# Designing an antibody against a NIPSNAP family protein

How can an antibody match a surface where charged side chains lie close to aromatic rings? Charges that lose their surrounding water generally need polar partners, while rings favor nonpolar company. This is the problem posed by our target, a NIPSNAP family protein from Roseobacteraceae, or possibly one domain of it.

Target sequence: MIIELRKYRLKPGRREDFIQFFETTNRRVLRDAGMKVFGPMRDLEDPDVVHWARAFESLEHRETVKEAFYNGPVWA

Starting antibody Fv: VH: EVQLVESGGGLVQPGGSLRLSCAASGYTFTSHDMHWVRQAPGKGLEWVGMILVGSGSTRFNPNFKDRFTISADTSKNTAYLQMNSLRAEDTAVYYCATNDGLDPPLVYWGQGTLVTVSS VL: DIQMTQSPSSLSASVGDRVTITCKSSQSLSSGRPPLMTLAWYQQKPGKAPKLLIYWAMVLQSGVPSRFSGSGSGTDFTLTISSLQPEDFATYYCQQLASVPFTFGQGTKVEIK

Predicted complex (target, then binder):
């Protein structure tokens, strides 16, 4: 299993809006694409920072998820 | 420090061909994707296409199908844009750009290379 | 293909002004298979490559000043500069990243007086 760690910064006052968007919408989309999702977690000291991670079974699985993200003509 | 350096631009006649190169450094080339974006003089940005470097799969703007191909050489950390049957309207600055991990937005850009298609 | 329409095409403003640029997609960006709100904003100065400002419609790229903010969902997105600075003279582009081809808006040129 591999992880991809993310540290996102929001404009002051917008962190909770991002967390709400993430929890009500994005988490499900990411999970349905085959990822495990960890967080979002609030940074203890910086009120504008959110930490989260996405995990894949393998590098090959990550490439399969990327193929789905880039929906369009596949060059043969 | 991520760096992308385009090369191979120049003057070419209509109907001609040109191969652009994008040399990448400062990151794991196969873990990111490479995009080509062009900008005609005085015009906006136009997405040309991309390669998923880890798998070799490509995607294109339909406007360029059959004329352009994208490839990569992972031993050289270099992506290529092969342009054939060039037209005057293909005159533009061509940028390569890469994303950050799985996130699609184009974080790192080269400085671009000018292609001029003129008689 | 998803078409992206920016407005205005250009504007003039003074240092310190609040500037709002809008970007409208021909299809909702909230319902695609890629993660929702796959909308990015870029700044481009003459003779330079574009610079990423905002991704996921609202997340600031590292090193981008907090006077920049993004918002919106579905088809309607905005970039706001809360207090325009002299270095913000540039052209701004939105890009949708929900469906190939990953189209850009036509751009908004911001001139500072």
């Amino acid at each position: 299993m591999i992880i991809e760690l993310r540290k996102y910064r929001l404009k002051p006052g917008r962190r909770e809006d991002f967390i709400q968007f993430f929890e009500t919408t994005n988490r499900r989309v990411l999970r349905d694409a085959g990822m495990k999702v960890f967080g979002p977690m609030r940074d203890l000291e910086d009120p504008d920072v959110v930490h989260w991670a996405r995990a894949f079974e393998s590098l090959e699985h990550r490439e399969t998820v990327k193929e789905a993200f880039y929906n369009g003509p596949v060059w043969a | 420090e991520v760096q992308l350096v385009e090369s191979g631009g120049g003057l070419v006649q209509p109907g001609g061909s040109l191969r652009l190169s994008c040399a990448a450094s400062g990151y794991t080339f196969t873990s990111h994707d490479m995009h080509w974006v062009r900008q005609a003089p005085g015009k906006g940005l136009e997405w040309v296409g991309m390669i998923l470097v880890g798998s070799g799969s490509t995607r294109f703007n339909p406007n360029f199908k059959d004329r352009f191909t994208i490839s990569a050489d992972t031993s050289k950390n270099t992506a290529y844009l092969q342009m054939n049957s060039l037209r005057a309207e293909d005159t533009a600055v061509y940028y390569c750009a890469t994303n950050d991990g799985l996130d699609p937005p184009l974080v790192y850009w080269g400085q671009g290379t000018l292609v001029t298609v003129s008689s | 293909d998803i078409q992206m329409t920016q407005s205005p095409s250009s504007l003039s403003a003074s240092v310190g002004d609040r500037v709002t640029i809008t970007c409208k997609s021909s299809q909702s960006l909230s319902s695609g298979r890629p993660p929702l709100m796959t909308l990015a904003w870029y700044q481009q100065k003459p003779g330079k490559a574009p610079k990423l400002l905002i991704y996921w419609a609202m997340v600031l790229q590292s090193g981008v000043p907090s006077r920049f903010s993004g918002s919106g969902s579905g088809t309607d997105f905005t970039l706001t500069i809360s207090s325009l600075q002299p270095e913000d003279f540039a052209t701004y582009y939105c890009q949708q990243l929900a469906s190939v081809p990953f189209t850009f808006g036509q751009g908004t040129k911001v001139e500072i007086k």

All structures here are computer models, and every binding outcome is a prediction drawn from them rather than a measurement. Residues are numbered sequentially along each chain. Each candidate applies one or more swaps to the baseline, the best design so far, and is compared with it.

## CDR-L1 and the CDR3 loops

What does light-chain T38V, in CDR-L1, do?

Result: Predicted binding is essentially unchanged, and the baseline stays. Valine replaces threonine's hydroxyl with a methyl group, but neither residue keeps steady contact with the target. Elsewhere, heavy-chain L102 loses contact with target F69.

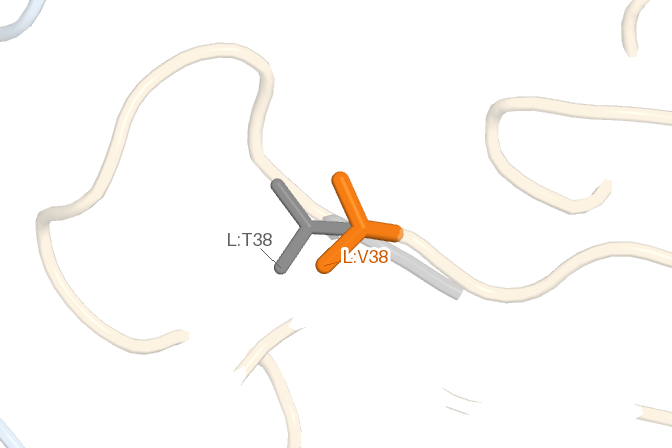
Light-chain T38V, with the old side chain gray and the new one orange; target residues, blue in these close-ups, are too distant to appear here. Here and below, any dashes link polar atoms that lie close in one sampled model; the text follows the consensus of the predictions, so the two can differ.

Does heavy-chain N99D, in CDR-H3, make a difference?

Result: The candidate is predicted to bind about as well, so the baseline holds. Asparagine only grazes target Y70, and aspartate finds no steady partner for its charge. Heavy-chain K65 gains contact with target W75, while heavy-chain L102 loses its backbone hydrogen bond to target E4.

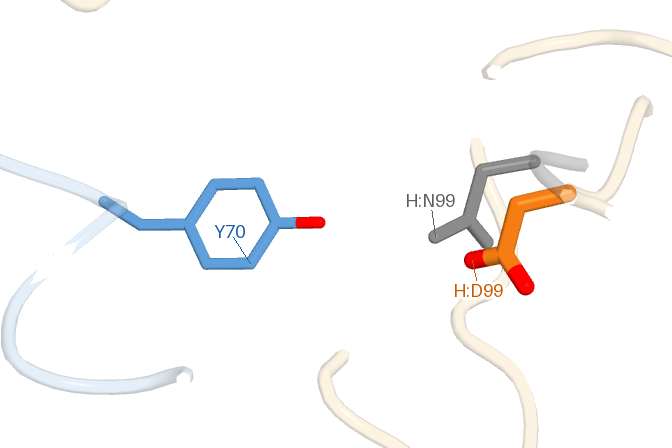
Heavy-chain N99D with target Y70.

How does light-chain V100I, in CDR-L3, fare?

Result: It leaves predicted binding level and is not kept. Valine brushes the target loop from Y70 to P73, whereas the larger isoleucine rests against Y70. Light-chain W56 meanwhile loses contact with target N26. A new nonpolar contact need not bring a net gain.

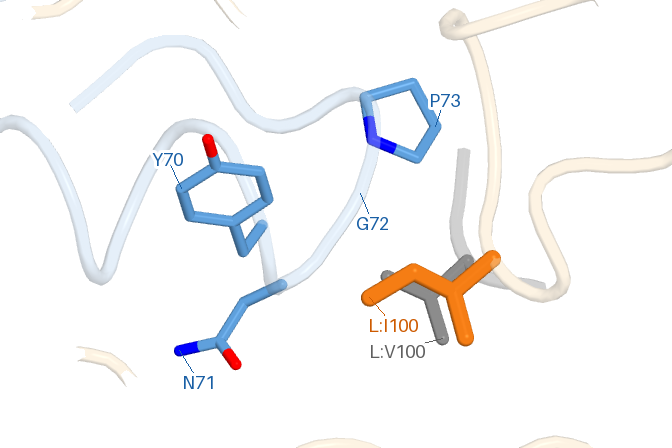
Light-chain V100I with target Y70, N71, G72 and P73.

## CDR-H1, CDR-H2 and the light-chain loops

What happens with heavy-chain D33L + light-chain R33S, in CDR-H1 and CDR-L1?

Result: This candidate is a far poorer predicted binder and is dropped. In the baseline, heavy-chain D33 forms a salt bridge with target K66, while light-chain R33 only skims target V29, A68 and F69. The candidate cannot be placed reliably, so its contacts are unknown. Leucine cannot form that salt bridge, a plausible cause, though the effects of the swaps cannot be separated.

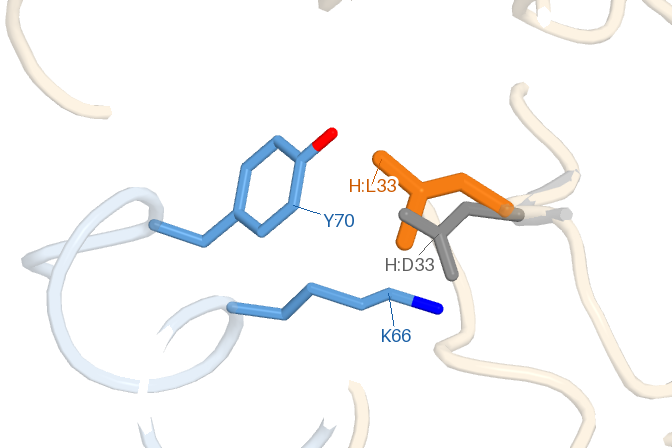
Heavy-chain D33L, laid onto the baseline's pose, with target K66 and Y70.

What about heavy-chain L52Y, in CDR-H2?

Result: The swap is predicted to impair binding severely and is discarded. Leucine nestles against target K66, E67 and Y70. With tyrosine, no trustworthy arrangement of the complex emerges. Its long, rigid ring may be too large for the space.

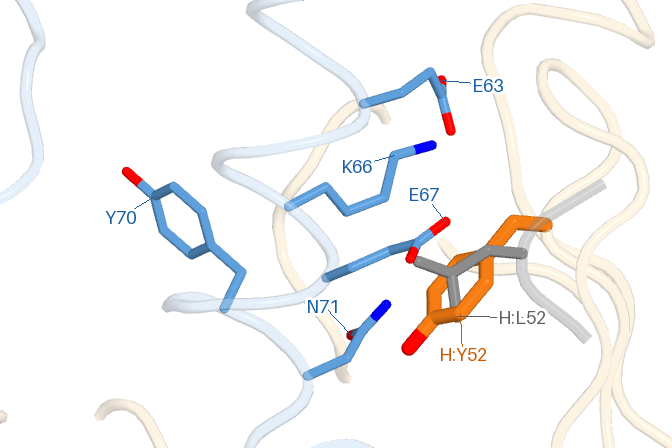
Heavy-chain L52Y with target E63, K66, E67, Y70 and N71.

Does heavy-chain G54L + light-chain V100L, in CDR-H2 and CDR-L3, change the picture?

Result: The pair is predicted to bind much as the baseline does and is not adopted. Heavy-chain L54 lies against target E63, which glycine hardly reached, and light-chain L100 meets target Y70, as isoleucine did. Heavy-chain D33 now sits near the like charge of target E63, possibly offsetting any benefit.

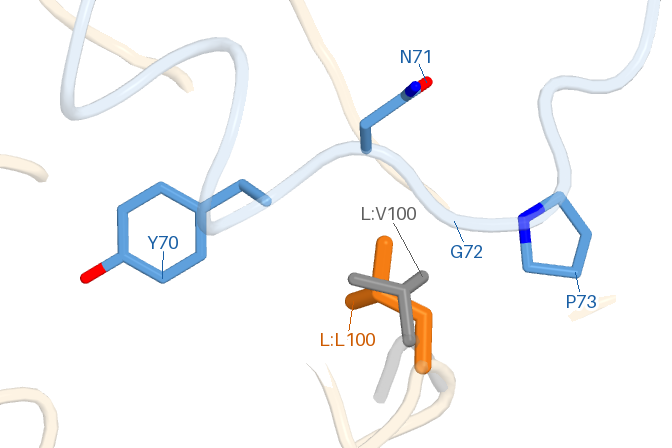
Light-chain V100L with target Y70, N71, G72 and P73.

How does heavy-chain D33L + G54R, in CDR-H1 and CDR-H2, compare?

Result: It is predicted to bind worse, and the baseline remains. Heavy-chain L33 trades the salt bridge with target K66 for contact with target Y70, and heavy-chain R54 leans on target E63. Both candidates carrying D33L have lost ground, suggesting that the salt bridge matters, although neither tests that swap alone.

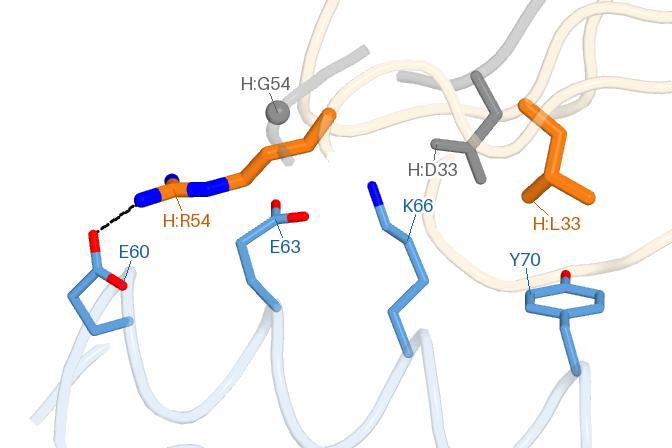
Heavy-chain D33L + G54R with target E60, E63, K66 and Y70.

## The middle of CDR-H3

What follows from heavy-chain D103N?

Result: The candidate is a poorer predicted binder and is set aside. Aspartate forms salt bridges with target R6 and R54 and a hydrogen bond with target Y8. Asparagine, similar in shape but neutral, hydrogen-bonds to Y8 and R54 without either salt bridge. These arginines on the target's strands appear to need a negative partner.

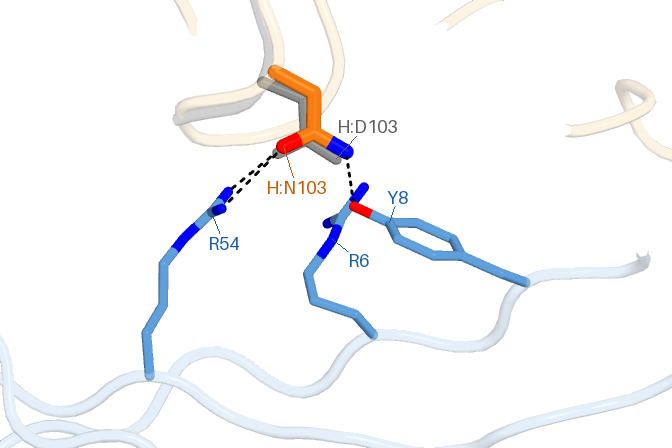
Heavy-chain D103N with target R6, Y8 and R54.

And next door, what does heavy-chain L102S do?

Result: It is predicted to improve binding, and this candidate becomes the baseline. Leucine lay against target M35, R54, F56, K66 and F69. Serine gives up most of that packing, keeps the backbone hydrogen bond to target E4 and adds hydrogen bonds to target E4 and R62. Light-chain L36 also gains contact with target N26. A small hydroxyl group probably suits these charged neighbors better than a bulky hydrocarbon does.

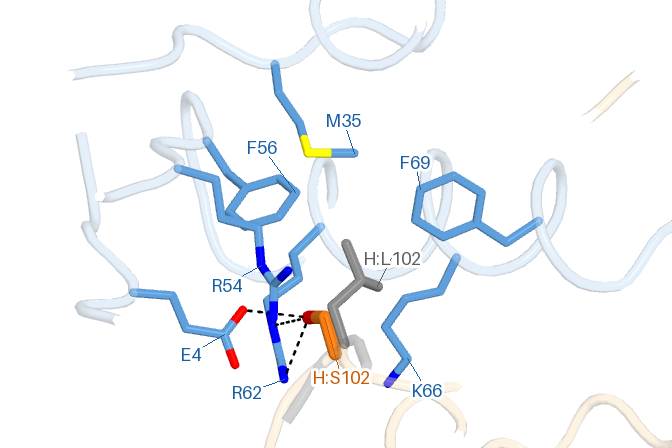
Heavy-chain L102S with target E4, M35, R54, F56, R62, K66 and F69.

## CDR-H2 and CDR-H3

What is the effect of heavy-chain V53P, in CDR-H2?

Result: Predicted binding stays about the same, and the swap is not kept. Neither residue steadily touches the target, but proline restricts the backbone, and contacts shift elsewhere. Heavy-chain D33 gains packing and a hydrogen bond with target Y70. Heavy-chain S102 gains a bond to target R6 but loses its bond to target R62 and its backbone bond to target E4. These changes may cancel.

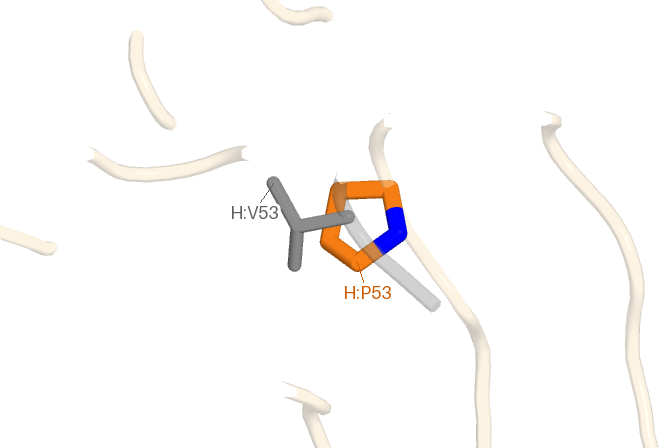
Heavy-chain V53P, with no target residue near enough to draw.

Where does heavy-chain G54K + P105E, in CDR-H2 and CDR-H3, lead?

Result: This candidate is a better predicted binder, and both swaps join the baseline. Heavy-chain K54 lies along target E63, where its positive charge could be welcome, although no salt bridge is seen. Heavy-chain E105, like the proline before it, has no steady target contact, but neighboring P104 now meets target Y70. Removing proline may let the loop adjust. Neither swap can be credited alone.

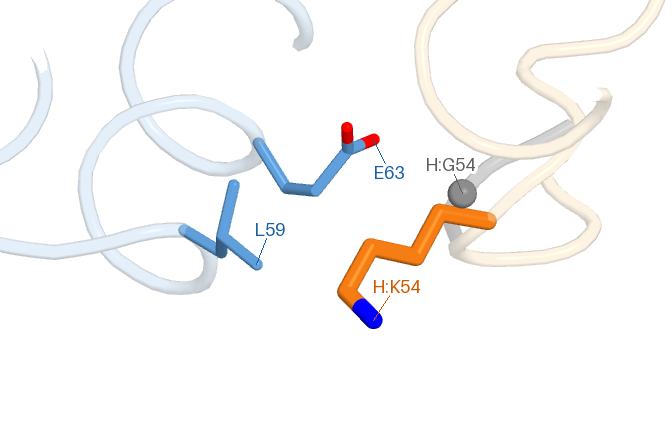
Heavy-chain G54K with target L59 and E63.

Does heavy-chain V53P behave differently on this baseline?

Result: It is again predicted to bind about equally well and is left out. Proline stays clear of the target, and heavy-chain D33 again engages target Y70. However, heavy-chain R59 loses its hydrogen bond to that residue's backbone, and heavy-chain P104 moves from target Y70 to F69.

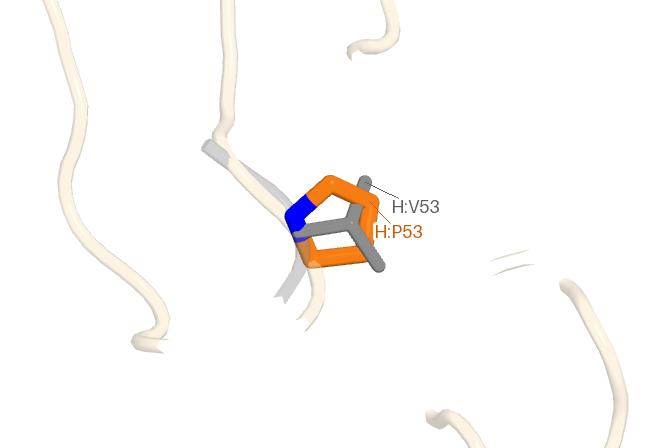
Heavy-chain V53P, with no target residue within drawing range.

## The CDR2 loops and their neighbors

What does light-chain M58V, in CDR-L2, bring?

Result: The candidate is predicted to bind better and becomes the baseline. Methionine touched target L10 and F18, while the shorter valine touches only F18. Other light-chain contacts disappear too, including W56 with target N26 and V59 with target F18. These losses do not explain the gain. One possibility is that a compact, less flexible side chain is easier to accommodate here.

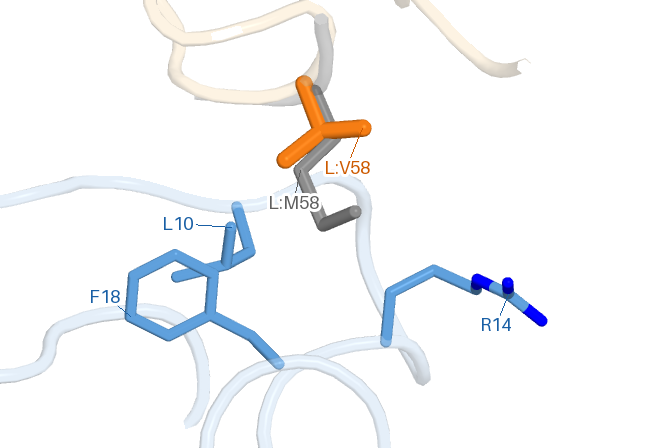
Light-chain M58V with target L10, R14 and F18.

With that swap in place, how does heavy-chain V53P fare?

Result: Predicted binding shows no clear change, and the baseline stands. Position 53 still makes no steady contact. Heavy-chain D33 engages target Y70 and escapes the like charge of target E63, and heavy-chain R59 bonds to target N71. In exchange, heavy-chain T58 loses its hydrogen bonds to the backbone of target W75.

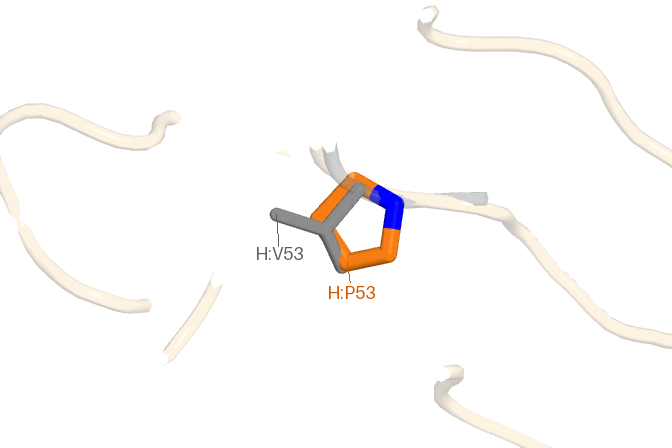
Heavy-chain V53P, shown without target residues because none is close.

What comes of heavy-chain S57G, in CDR-H2?

Result: The candidate is a comparable predicted binder and is not carried forward. Serine donates a hydrogen bond to target E67, which glycine scarcely reaches. The bond seems dispensable, perhaps because heavy-chain S55 and R59 also engage that glutamate.

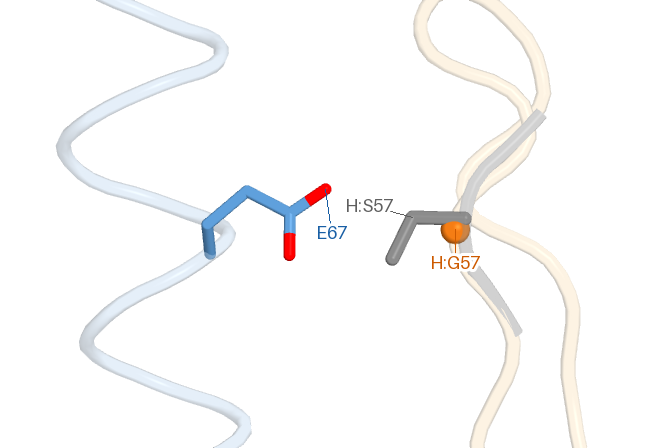
Heavy-chain S57G with target E67.

What if heavy-chain V53P + N99D are combined?

Result: Together they make no clear difference to predicted binding, so neither is kept. Proline remains away from the target, and aspartate, like asparagine, only grazes target Y70. The antibody shifts on the target, with the same contacts gained and lost as for V53P alone on this baseline.

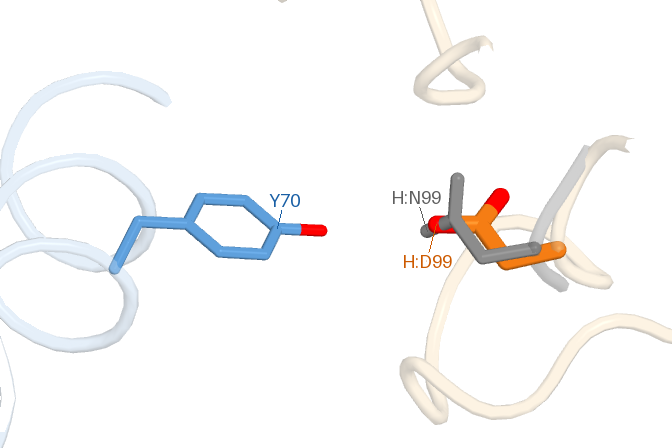
Heavy-chain N99D with target Y70.

How does light-chain W56V, in CDR-L2, turn out?

Result: It is predicted to bind about as well, and the baseline is retained. Tryptophan spans target Y8, F18, F22 and W52, whereas valine reaches only Y8. The antibody shifts, with heavy-chain R59 gaining a bond to target N71 and heavy-chain T58 losing its bonds to target W75. The contacts do not show why losing so much aromatic packing costs so little.

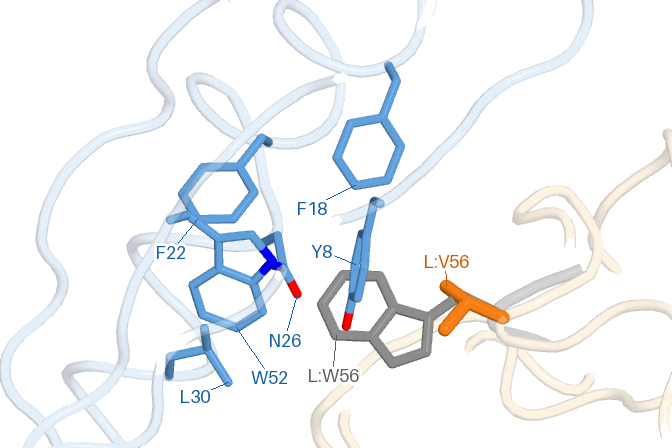
Light-chain W56V with target Y8, F18, F22, N26, L30 and W52.

What happens with heavy-chain S57L + light-chain V59E, in the two CDR2 loops?

Result: This candidate is predicted to bind far worse and is dropped. Heavy-chain L57 presses against target E67 in place of serine's hydrogen bond. Light-chain E59 gives up valine's contact with target Y8, lying against target R9 and pairing with its backbone. The antibody shifts, losing hydrogen bonds to the backbones of target W75 and E67.

Since glycine was tolerated at heavy-chain 57, the missing serine bond is an unlikely sole cause. Leucine may crowd target E67, or glutamate may fit poorly near the aromatic patch, but this pair cannot tell us which.

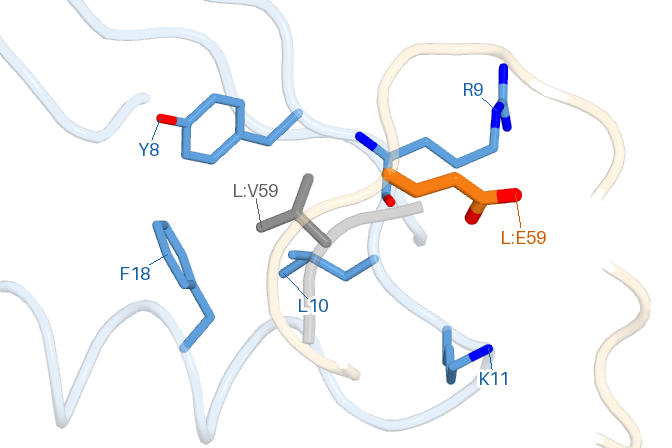
Light-chain V59E with target Y8, R9, L10, K11 and F18.

## The whole interface

The best design carries heavy-chain G54K + L102S + P105E and light-chain M58V. It is a far better predicted binder than the starting antibody, and its interface is modeled with confidence.

Final antibody Fv: VH: EVQLVESGGGLVQPGGSLRLSCAASGYTFTSHDMHWVRQAPGKGLEWVGMILVKSGSTRFNPNFKDRFTISADTSKNTAYLQMNSLRAEDTAVYYCATNDGSDPELVYWGQGTLVTVSS VL: DIQMTQSPSSLSASVGDRVTITCKSSQSLSSGRPPLMTLAWYQQKPGKAPKLLIYWAVVLQSGVPSRFSGSGSGTDFTLTISSLQPEDFATYYCQQLASVPFTFGQGTKVEIK

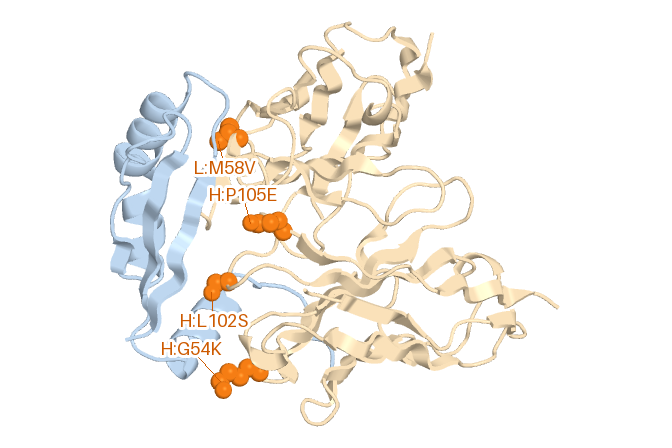
The final complex, with the target pale blue, the binder pale orange and side chains that differ from the start as orange spheres.

So what does this target want? Around its charged residues, the predictions favor complementary polar partners. Heavy-chain D103 pairs with target R6 and R54, assisted by heavy-chain D100 at R6, and a small hydroxyl side chain at heavy-chain 102 reaches target E4 and R62. Along the helix holding target E63, K66 and E67, they favor keeping heavy-chain D33 and a moderately sized nonpolar L52, with heavy-chain S55 and R59 supplying untested polar contacts. Heavy-chain K54 and E105 are supported only as a pair.

At the aromatic patch around target Y8 and F18, the predictions favor compact valine at light-chain 58 and keeping it at 59, while light-chain 56 accepts tryptophan or valine. Extra bulk at light-chain 100, beside target Y70, brings no clear predicted gain.

The changes to avoid are neutralizing heavy-chain D103, placing tyrosine at heavy-chain 52, combining heavy-chain S57L with light-chain V59E and, less certainly, replacing heavy-chain D33 with leucine. Overall, the predictions favor well-matched charges, hydrogen bonds and side-chain sizes over simply adding contact.